The target is a type II toxin-antitoxin system RelE/ParE family toxin from Verrucomicrobiota.

Target sequence: MIRVLLSERIKKTAGKLPPDVREKASQAIADVGPAFGDPHQHRGLGLRKLARRSYEVRVHLQWRVVFIYDGKTLIAYDVMNHDEVLLWLRGQRK

Starting nanobody, numbered sequentially along the chain: DVQLVESGGGLVQPGGSLRLSCAASESPFSRDIMAWYRQGPGEQRELVAVIFYDGDIVYADSVKGRFTISRDNAKNMVYLLMSNLRPEDTAVYYCNRLDDEPWGQGTQVTVSS

Computed backbone of the complex, before any changes:
Amino acid sequence: MIRVLLSERIKKTAGKLPPDVREKASQAIADVGPAFGDPHQHRGLGLRKLARRSYEVRVHLQWRVVFIYDGKTLIAYDVMNHDEVLLWLRGQRK
Amino acid sequence: DVQLVESGGGLVQPGGSLRLSCAASESPFSRDIMAWYRQGPGEQRELVAVIFYDGDIVYADSVKGRFTISRDNAKNMVYLLMSNLRPEDTAVYYCNRLDDEPWGQGTQVTVSS
């Protein structure tokens, strides 16, 4: 089971989300650790690789939970919309 | 070649404090996600703290409230202030970019009475 840590950023973002989105984001975070590394379960969760170490899980029509993976530990970094994910990826070193 | 040099380790008593330093020699440091890892005797290397290029921070649960990570981009430095140290914090501490190689020599922290 992959360990999942929460950023301080996602904690603040979660408090501002509509209750139903927040609940879905929380569930995605709980589900990703057990499923990570199993391609069948990735598809069931909607877990997608975005870049070398970045992943997303869609939790609503417009919302994604973004994760960073260091080879052993997942970090739930933030909840973003599609455009925010694109901007965030452009700011990262490849 | 980019090199990361850890320093500041030592022998301390339980409850003590240490400040670890990480110096980068040649890097666009300000854009890197930097992390401290540690490896205890017979254990796998584990993530301790992460500092992002925008200043956001993540801590492992085992060190939250006791350790503080910080960075000084002007000096290409990352720091780990460790307080209220416990015997289980005994490990070699490594600084690196997140998910990167190679690893430096690390700096030994030993917490023992």
């Amino acid at each position: 089971m992959i360990r999942v840590l929460l950023s301080e950023r996602i904690k603040k973002t979660a408090g501002k989300l509509p209750p139903d989105v927040r609940e879905k984001a929380s569930q995605a975070i709980a589900d990703v650790g057990p499923a990570f590394g199993d391609p069948h379960q990735h598809r069931g969760l909607g877990l997608r690789k975005l870049a070398r170490r970045s992943y997303e899980v869609r939790v609503h029509l417009q919302w994604r939970v973004v994760f960073i993976y260091d080879g052993k530990t997942l970090i739930a970094y933030d909840v973003m919309n599609h455009d925010e994910v694109l901007l965030w990826l452009r700011g990262q070193r490849k | 070649d980019v090199q990361l040099v850890e320093s500041g380790g030592g022998l301390v008593q339980p409850g003590g404090s240490l400040r670890l330093s990480c110096a980068a020699s040649e890097s666009p440091f300000s854009r890197d996600i930097m992390a401290w890892y540690r490896q205890g005797p017979g254990e796998q290397r584990e993530l301790v703290a992460v500092i992002f290029y925008d200043g956001d921070i993540v801590y492992a649960d085992s060190v939250k409230g006791r350790f503080t990570i910080s960075r000084d981009n002007a000096k290409n430095m990352v720091y780990l202030l460790m307080s209220n140290l416990r015997p289980e914090d005994t490990a070699v501490y490594y600084c690196n970019r997140l998910d990167d190689e190679p690893w430096g020599q690390g700096t030994q922290v030993t917490v023992s009475s």

All structures and binding outcomes here are computational predictions, and none has been measured.

## Design 1: Tyr53 and Leu98

Combining p.Tyr53Thr in CDR2 with p.Leu98Lys in CDR3 is predicted to be strongly deleterious. In the parent sequence, the best so far, Tyr53 rests against target Gln92 and Leu98 against target Asp70. Lysine could in principle pair with that aspartate, but the variant cannot be placed reliably on the target, and neither change can be blamed individually.

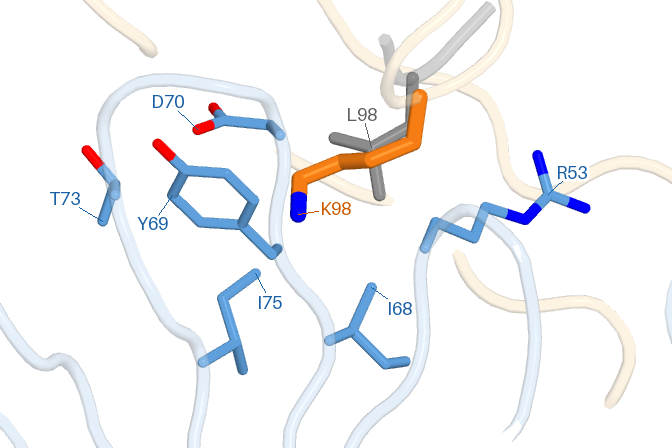
Close-up of p.Leu98Lys near target Ile68, Asp70 and Ile75, with the old side chain gray, the new one orange and target residues blue. Here and below, any dashes link polar atoms that lie close in one sampled model; the description keeps to bonds found in a majority of the models.

## Design 2: Ile33 and Phe52

The predicted effect of p.Ile33Lys in CDR1 with p.Phe52Met is neutral. Lys33 reaches target Ile68 and hydrogen-bonds to Gln92, where isoleucine had no consistent partner. Methionine, also hydrophobic, preserves the contacts of Phe52 with target Ile68 and Tyr77. Binder Asp56 and Asp100 gain salt bridges to target Arg9 and Arg52, respectively, yet the additions bring no net advantage.

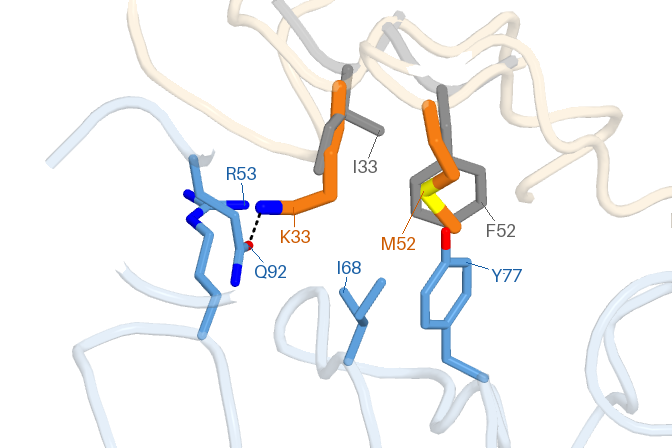
The p.Ile33Lys and p.Phe52Met changes with target Ile68, Tyr77 and Gln92.

## Design 3: Asp99

On its own, p.Asp99Thr is predicted to be deleterious. Asp99 makes a backbone hydrogen bond to target Arg52 and lies against Asp70. Threonine removes a negative charge beside another, but leaves the binding arrangement uncertain. Its branched side chain may fit this part of CDR3 poorly.

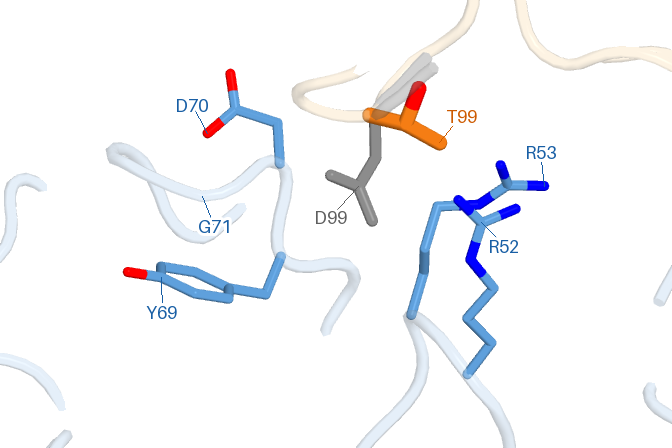
The p.Asp99Thr change with target Arg52, Arg53 and Asp70.

## Design 4: Asp54

The CDR2 change p.Asp54Asn is predicted to be strongly beneficial and enters the parent sequence. Asparagine keeps the hydrogen bond to target Tyr77 but gives up the salt bridge to Arg9. Binder Asp56 now pairs with that arginine and also hydrogen-bonds to Tyr77. Neutralizing one of two nearby aspartates may let the other settle into a better position.

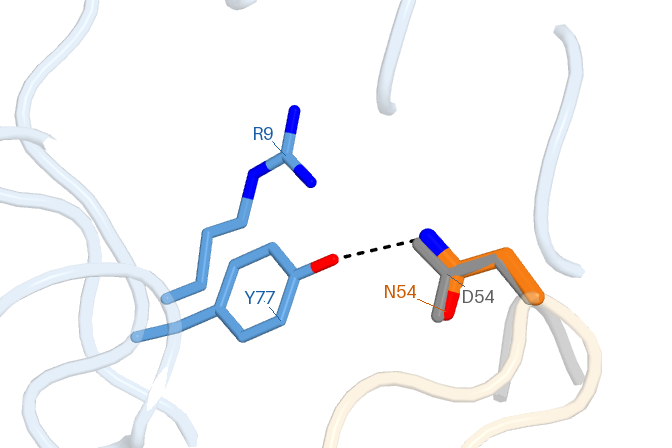
The p.Asp54Asn change with target Arg9 and Tyr77.

## Design 5: Phe52 and Asp56

Together, p.Phe52Leu and p.Asp56Ser are predicted to be strongly deleterious, and no dependable complex emerges. Leucine offers less surface to target Ile68 and Tyr77, while serine cannot replace the salt bridge to target Arg9. Either loss could be responsible.

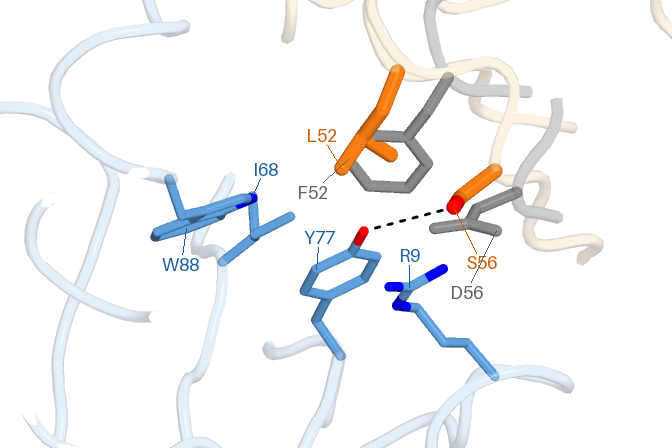
The p.Phe52Leu and p.Asp56Ser changes with target Arg9, Ile68 and Tyr77.

## Design 6: Val58 and Tyr59

Introducing p.Val58Tyr and p.Tyr59Trp in CDR2 has a strongly deleterious predicted effect. Val58 sits against target Leu5, Ser7 and Ile75, while Tyr59 only grazes Leu5 and Glu8. Enlarging both may crowd this surface, although the variant's placement is too uncertain to show a clash.

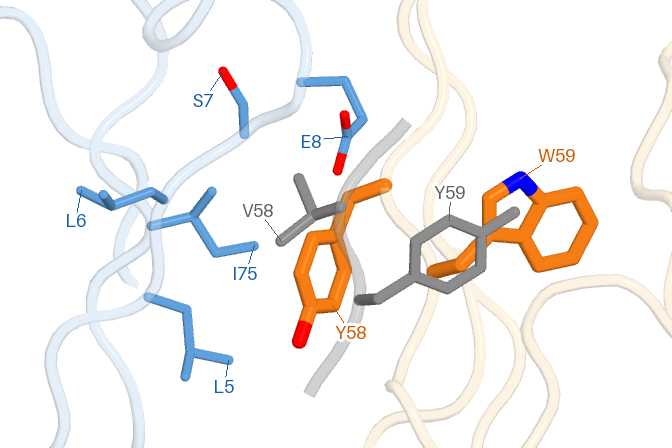
The p.Val58Tyr and p.Tyr59Trp changes with target Leu5, Ser7, Glu8 and Ile75.

## Design 7: Val58

The p.Val58Ala change is predicted to be beneficial and is carried forward. Of valine's target partners, alanine retains only Ser7. However, binder Val50 now meets target Ile75, and binder Glu46 forms a salt bridge with target Arg3. A smaller side chain may allow the surrounding surfaces to fit more closely.

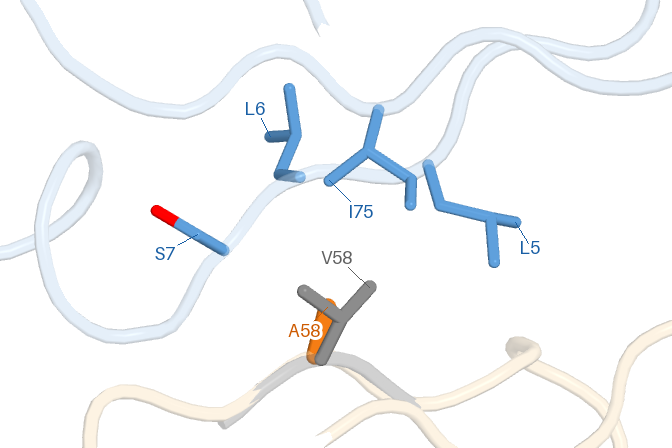
The p.Val58Ala change with target Leu5, Ser7 and Ile75.

## Design 8: Phe52 and Leu98

Pairing p.Phe52Arg with p.Leu98Ser is predicted to be strongly deleterious, leaving no reliable binding arrangement. Arginine puts a charge where phenylalanine covered target Ile68 and Tyr77. In this parent, Leu98 touches target Asp70 and Ile75 and makes a backbone hydrogen bond to Arg53. Losing hydrophobic surface at either binder position could explain the result.

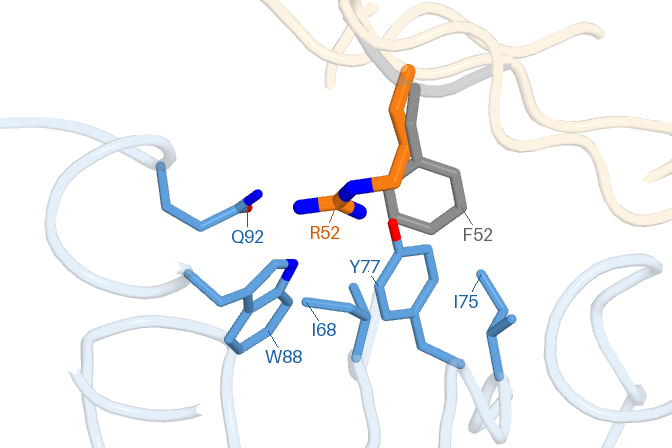
The p.Phe52Arg change, laid onto the earlier design's pose, with target Ile68, Ile75 and Tyr77.

## Design 9: Tyr53 and Asp99

The combination of p.Tyr53Ser and p.Asp99Gly is predicted to be beneficial, and both join the parent sequence. Serine abandons the tyrosine's packing and hydrogen bonds with target Gly91 and Gln92. Gly99 trades contact with target Asp70 for a backbone hydrogen bond to Arg53, which also gains a salt bridge from binder Asp100.

Because threonine at 99 fared worse, removing the charge is probably not sufficient, and glycine's flexibility may matter. Neither change is tested alone, so the credit stays with the pair.

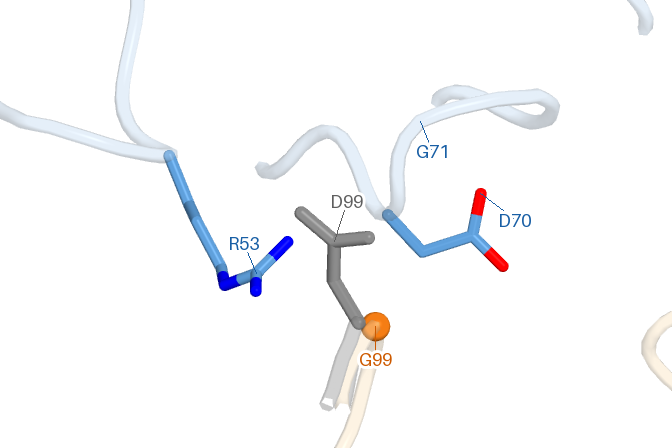
The p.Asp99Gly change with target Arg53, Asp70 and Gly71.

## Design 10: Asp32

In CDR1, p.Asp32Tyr is predicted to be neutral. The salt bridge to target Arg93 disappears, and tyrosine finds no lasting replacement. That bridge, close to the target's C-terminus, appears to contribute little.

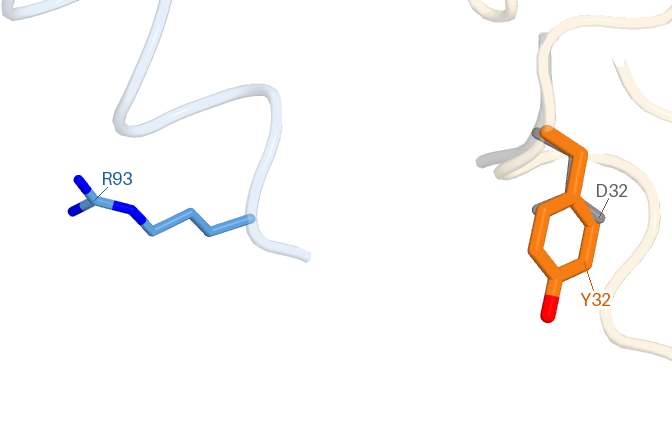
The p.Asp32Tyr change with target Arg93.

## Design 11: Ile57 and Asp100

A neutral outcome is predicted for p.Ile57Thr in CDR2 with p.Asp100Ser in CDR3. Threonine loses isoleucine's packing against target Glu8 but keeps the hydrogen bond between their backbones. Ser100 merely brushes target Arg53, where aspartate formed a salt bridge. Both losses seem tolerable, unless one change masks the other.

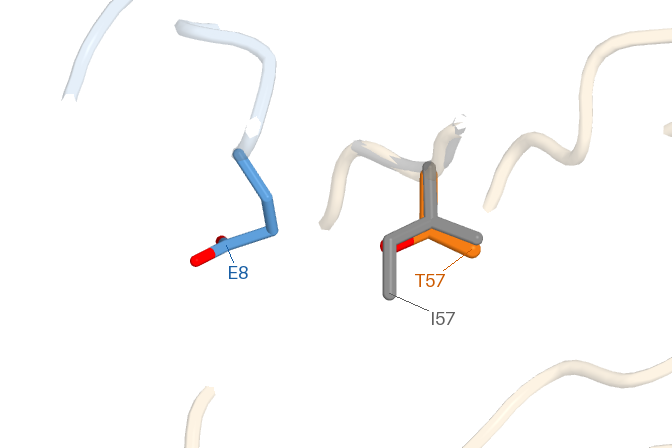
The p.Ile57Thr change with target Glu8.

## Design 12: Ile57

Taken alone, p.Ile57Thr is also predicted to be neutral. The backbone hydrogen bond to target Glu8 again survives while the packing is lost. This suggests that isoleucine's extra hydrophobic surface adds little against a charged partner.

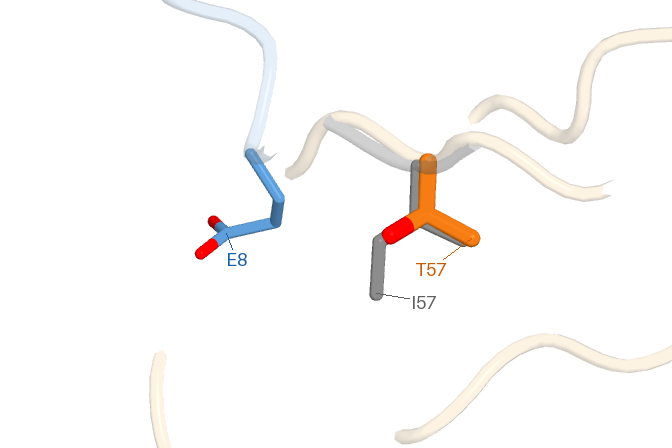
The single p.Ile57Thr change with target Glu8.

## Design 13: Asp100

For p.Asp100Gly, the prediction is neutral. Glycine loses the salt bridge to target Arg53 and makes no persistent contact. As with serine, the charge looks dispensable, perhaps because water competes well for these groups.

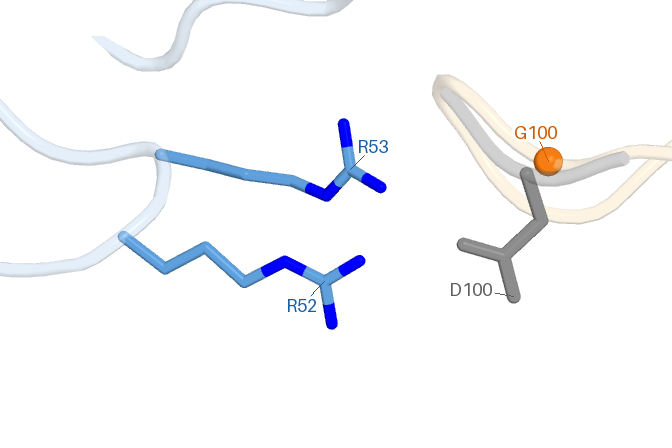
The p.Asp100Gly change with target Arg52 and Arg53.

## Design 14: Asp32

The p.Asp32Ser change is predicted to be neutral. Serine gives up the salt bridge to target Arg93 without finding another partner. Small and large replacements thus behave alike, supporting a minor role for this position.

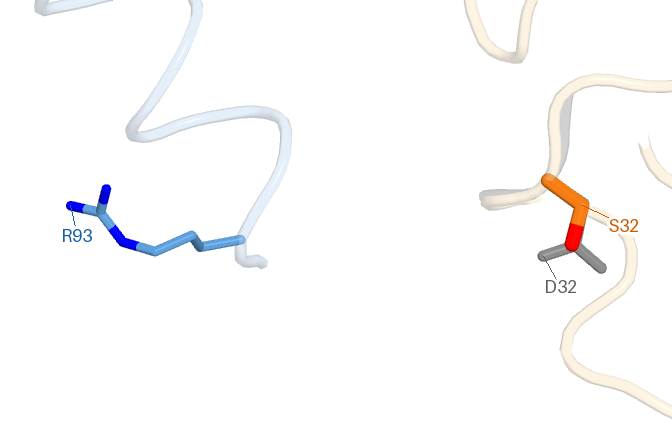
The p.Asp32Ser change with target Arg93.

## Design 15: Asp100

Lengthening the side chain with p.Asp100Glu has a neutral predicted effect. Glutamate forms salt bridges with target Arg52 and Arg93 as well as Arg53. Meanwhile, binder Leu98 loses contact with target Ile75, Gly99 loses its hydrogen bond to target Arg53, and binder Arg97 approaches the like-charged target Arg93. These costs may cancel any gain.

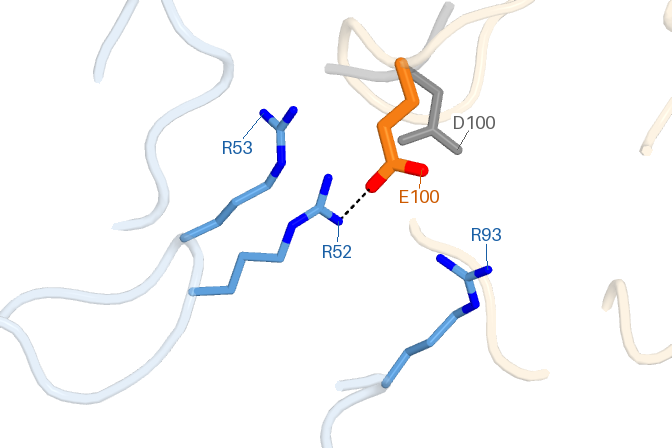
The p.Asp100Glu change with target Arg52, Arg53 and Arg93.

## Design 16: Ile57 and Gly99

Making p.Ile57Tyr and p.Gly99Glu together is predicted to be strongly deleterious. Tyrosine preserves both the packing and the backbone bond with target Glu8. Glu99 loses the hydrogen bond to target Arg53 and lies against the negatively charged Asp70, while binder Asp100 loses its salt bridge. The contacts point toward position 99, although the two changes are not separated.

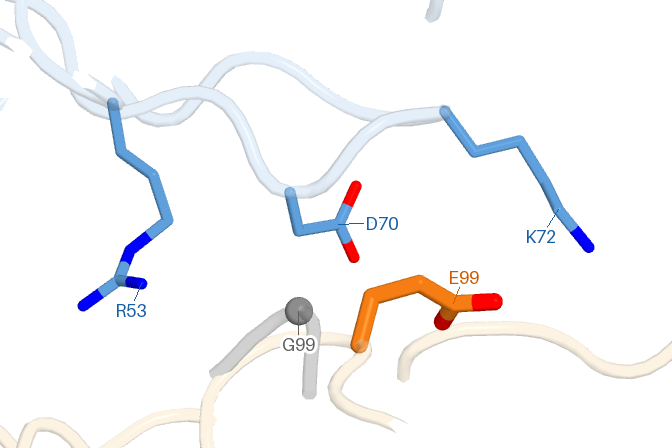
The p.Gly99Glu change with target Arg53, Asp70 and Lys72.

## What this target wants

The best sequence overall is design 9, carrying p.Tyr53Ser, p.Asp54Asn, p.Val58Ala and p.Asp99Gly. It has a confidently modelled interface and is predicted to bind far better than the start.

Final sequence: DVQLVESGGGLVQPGGSLRLSCAASESPFSRDIMAWYRQGPGEQRELVAVIFSNGDIAYADSVKGRFTISRDNAKNMVYLLMSNLRPEDTAVYYCNRLGDEPWGQGTQVTVSS

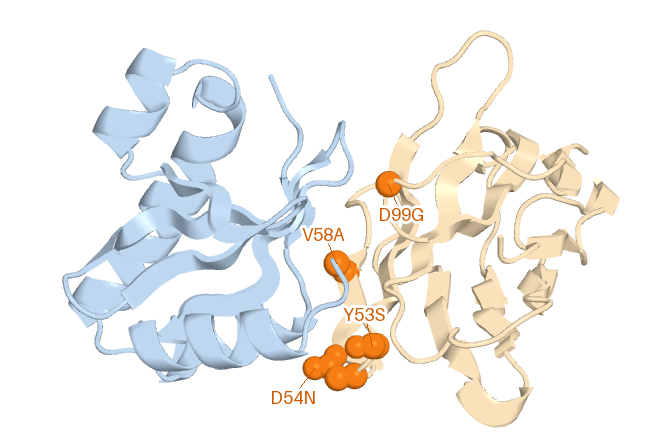
The final complex, with the target pale blue, the binder pale orange and side chains that differ from the start as orange spheres.

The predictions favor hydrophobic cover for target Ile68, Ile75 and Tyr77, supplied by binder Val50, Phe52 and Leu98. Methionine appears tolerated at 52, whereas designs with leucine or arginine there, or lysine or serine at 98, fare poorly, always alongside a second change. In the framework, binder Leu47 meets target Leu5, Thr73 and Ile75, while binder Tyr37, Gln44 and Arg45 hydrogen-bond to target Asp70 or Lys72. These framework contacts remain untested.

Facing target Arg9 and Tyr77, the favored arrangement is a neutral hydrogen-bonding residue at binder position 54 and an acidic one at 56. Position 57 offers its backbone to target Glu8, and 58 does best when small. Glycine at 99, together with serine at 53, is preferred.

The predictions argue against joint enlargement of 58 and 59, against threonine at 99 and probably against glutamate there. Salt bridges from binder positions 32 and 100 appear optional, so extra charge pairs alone are a poor guide to a better design.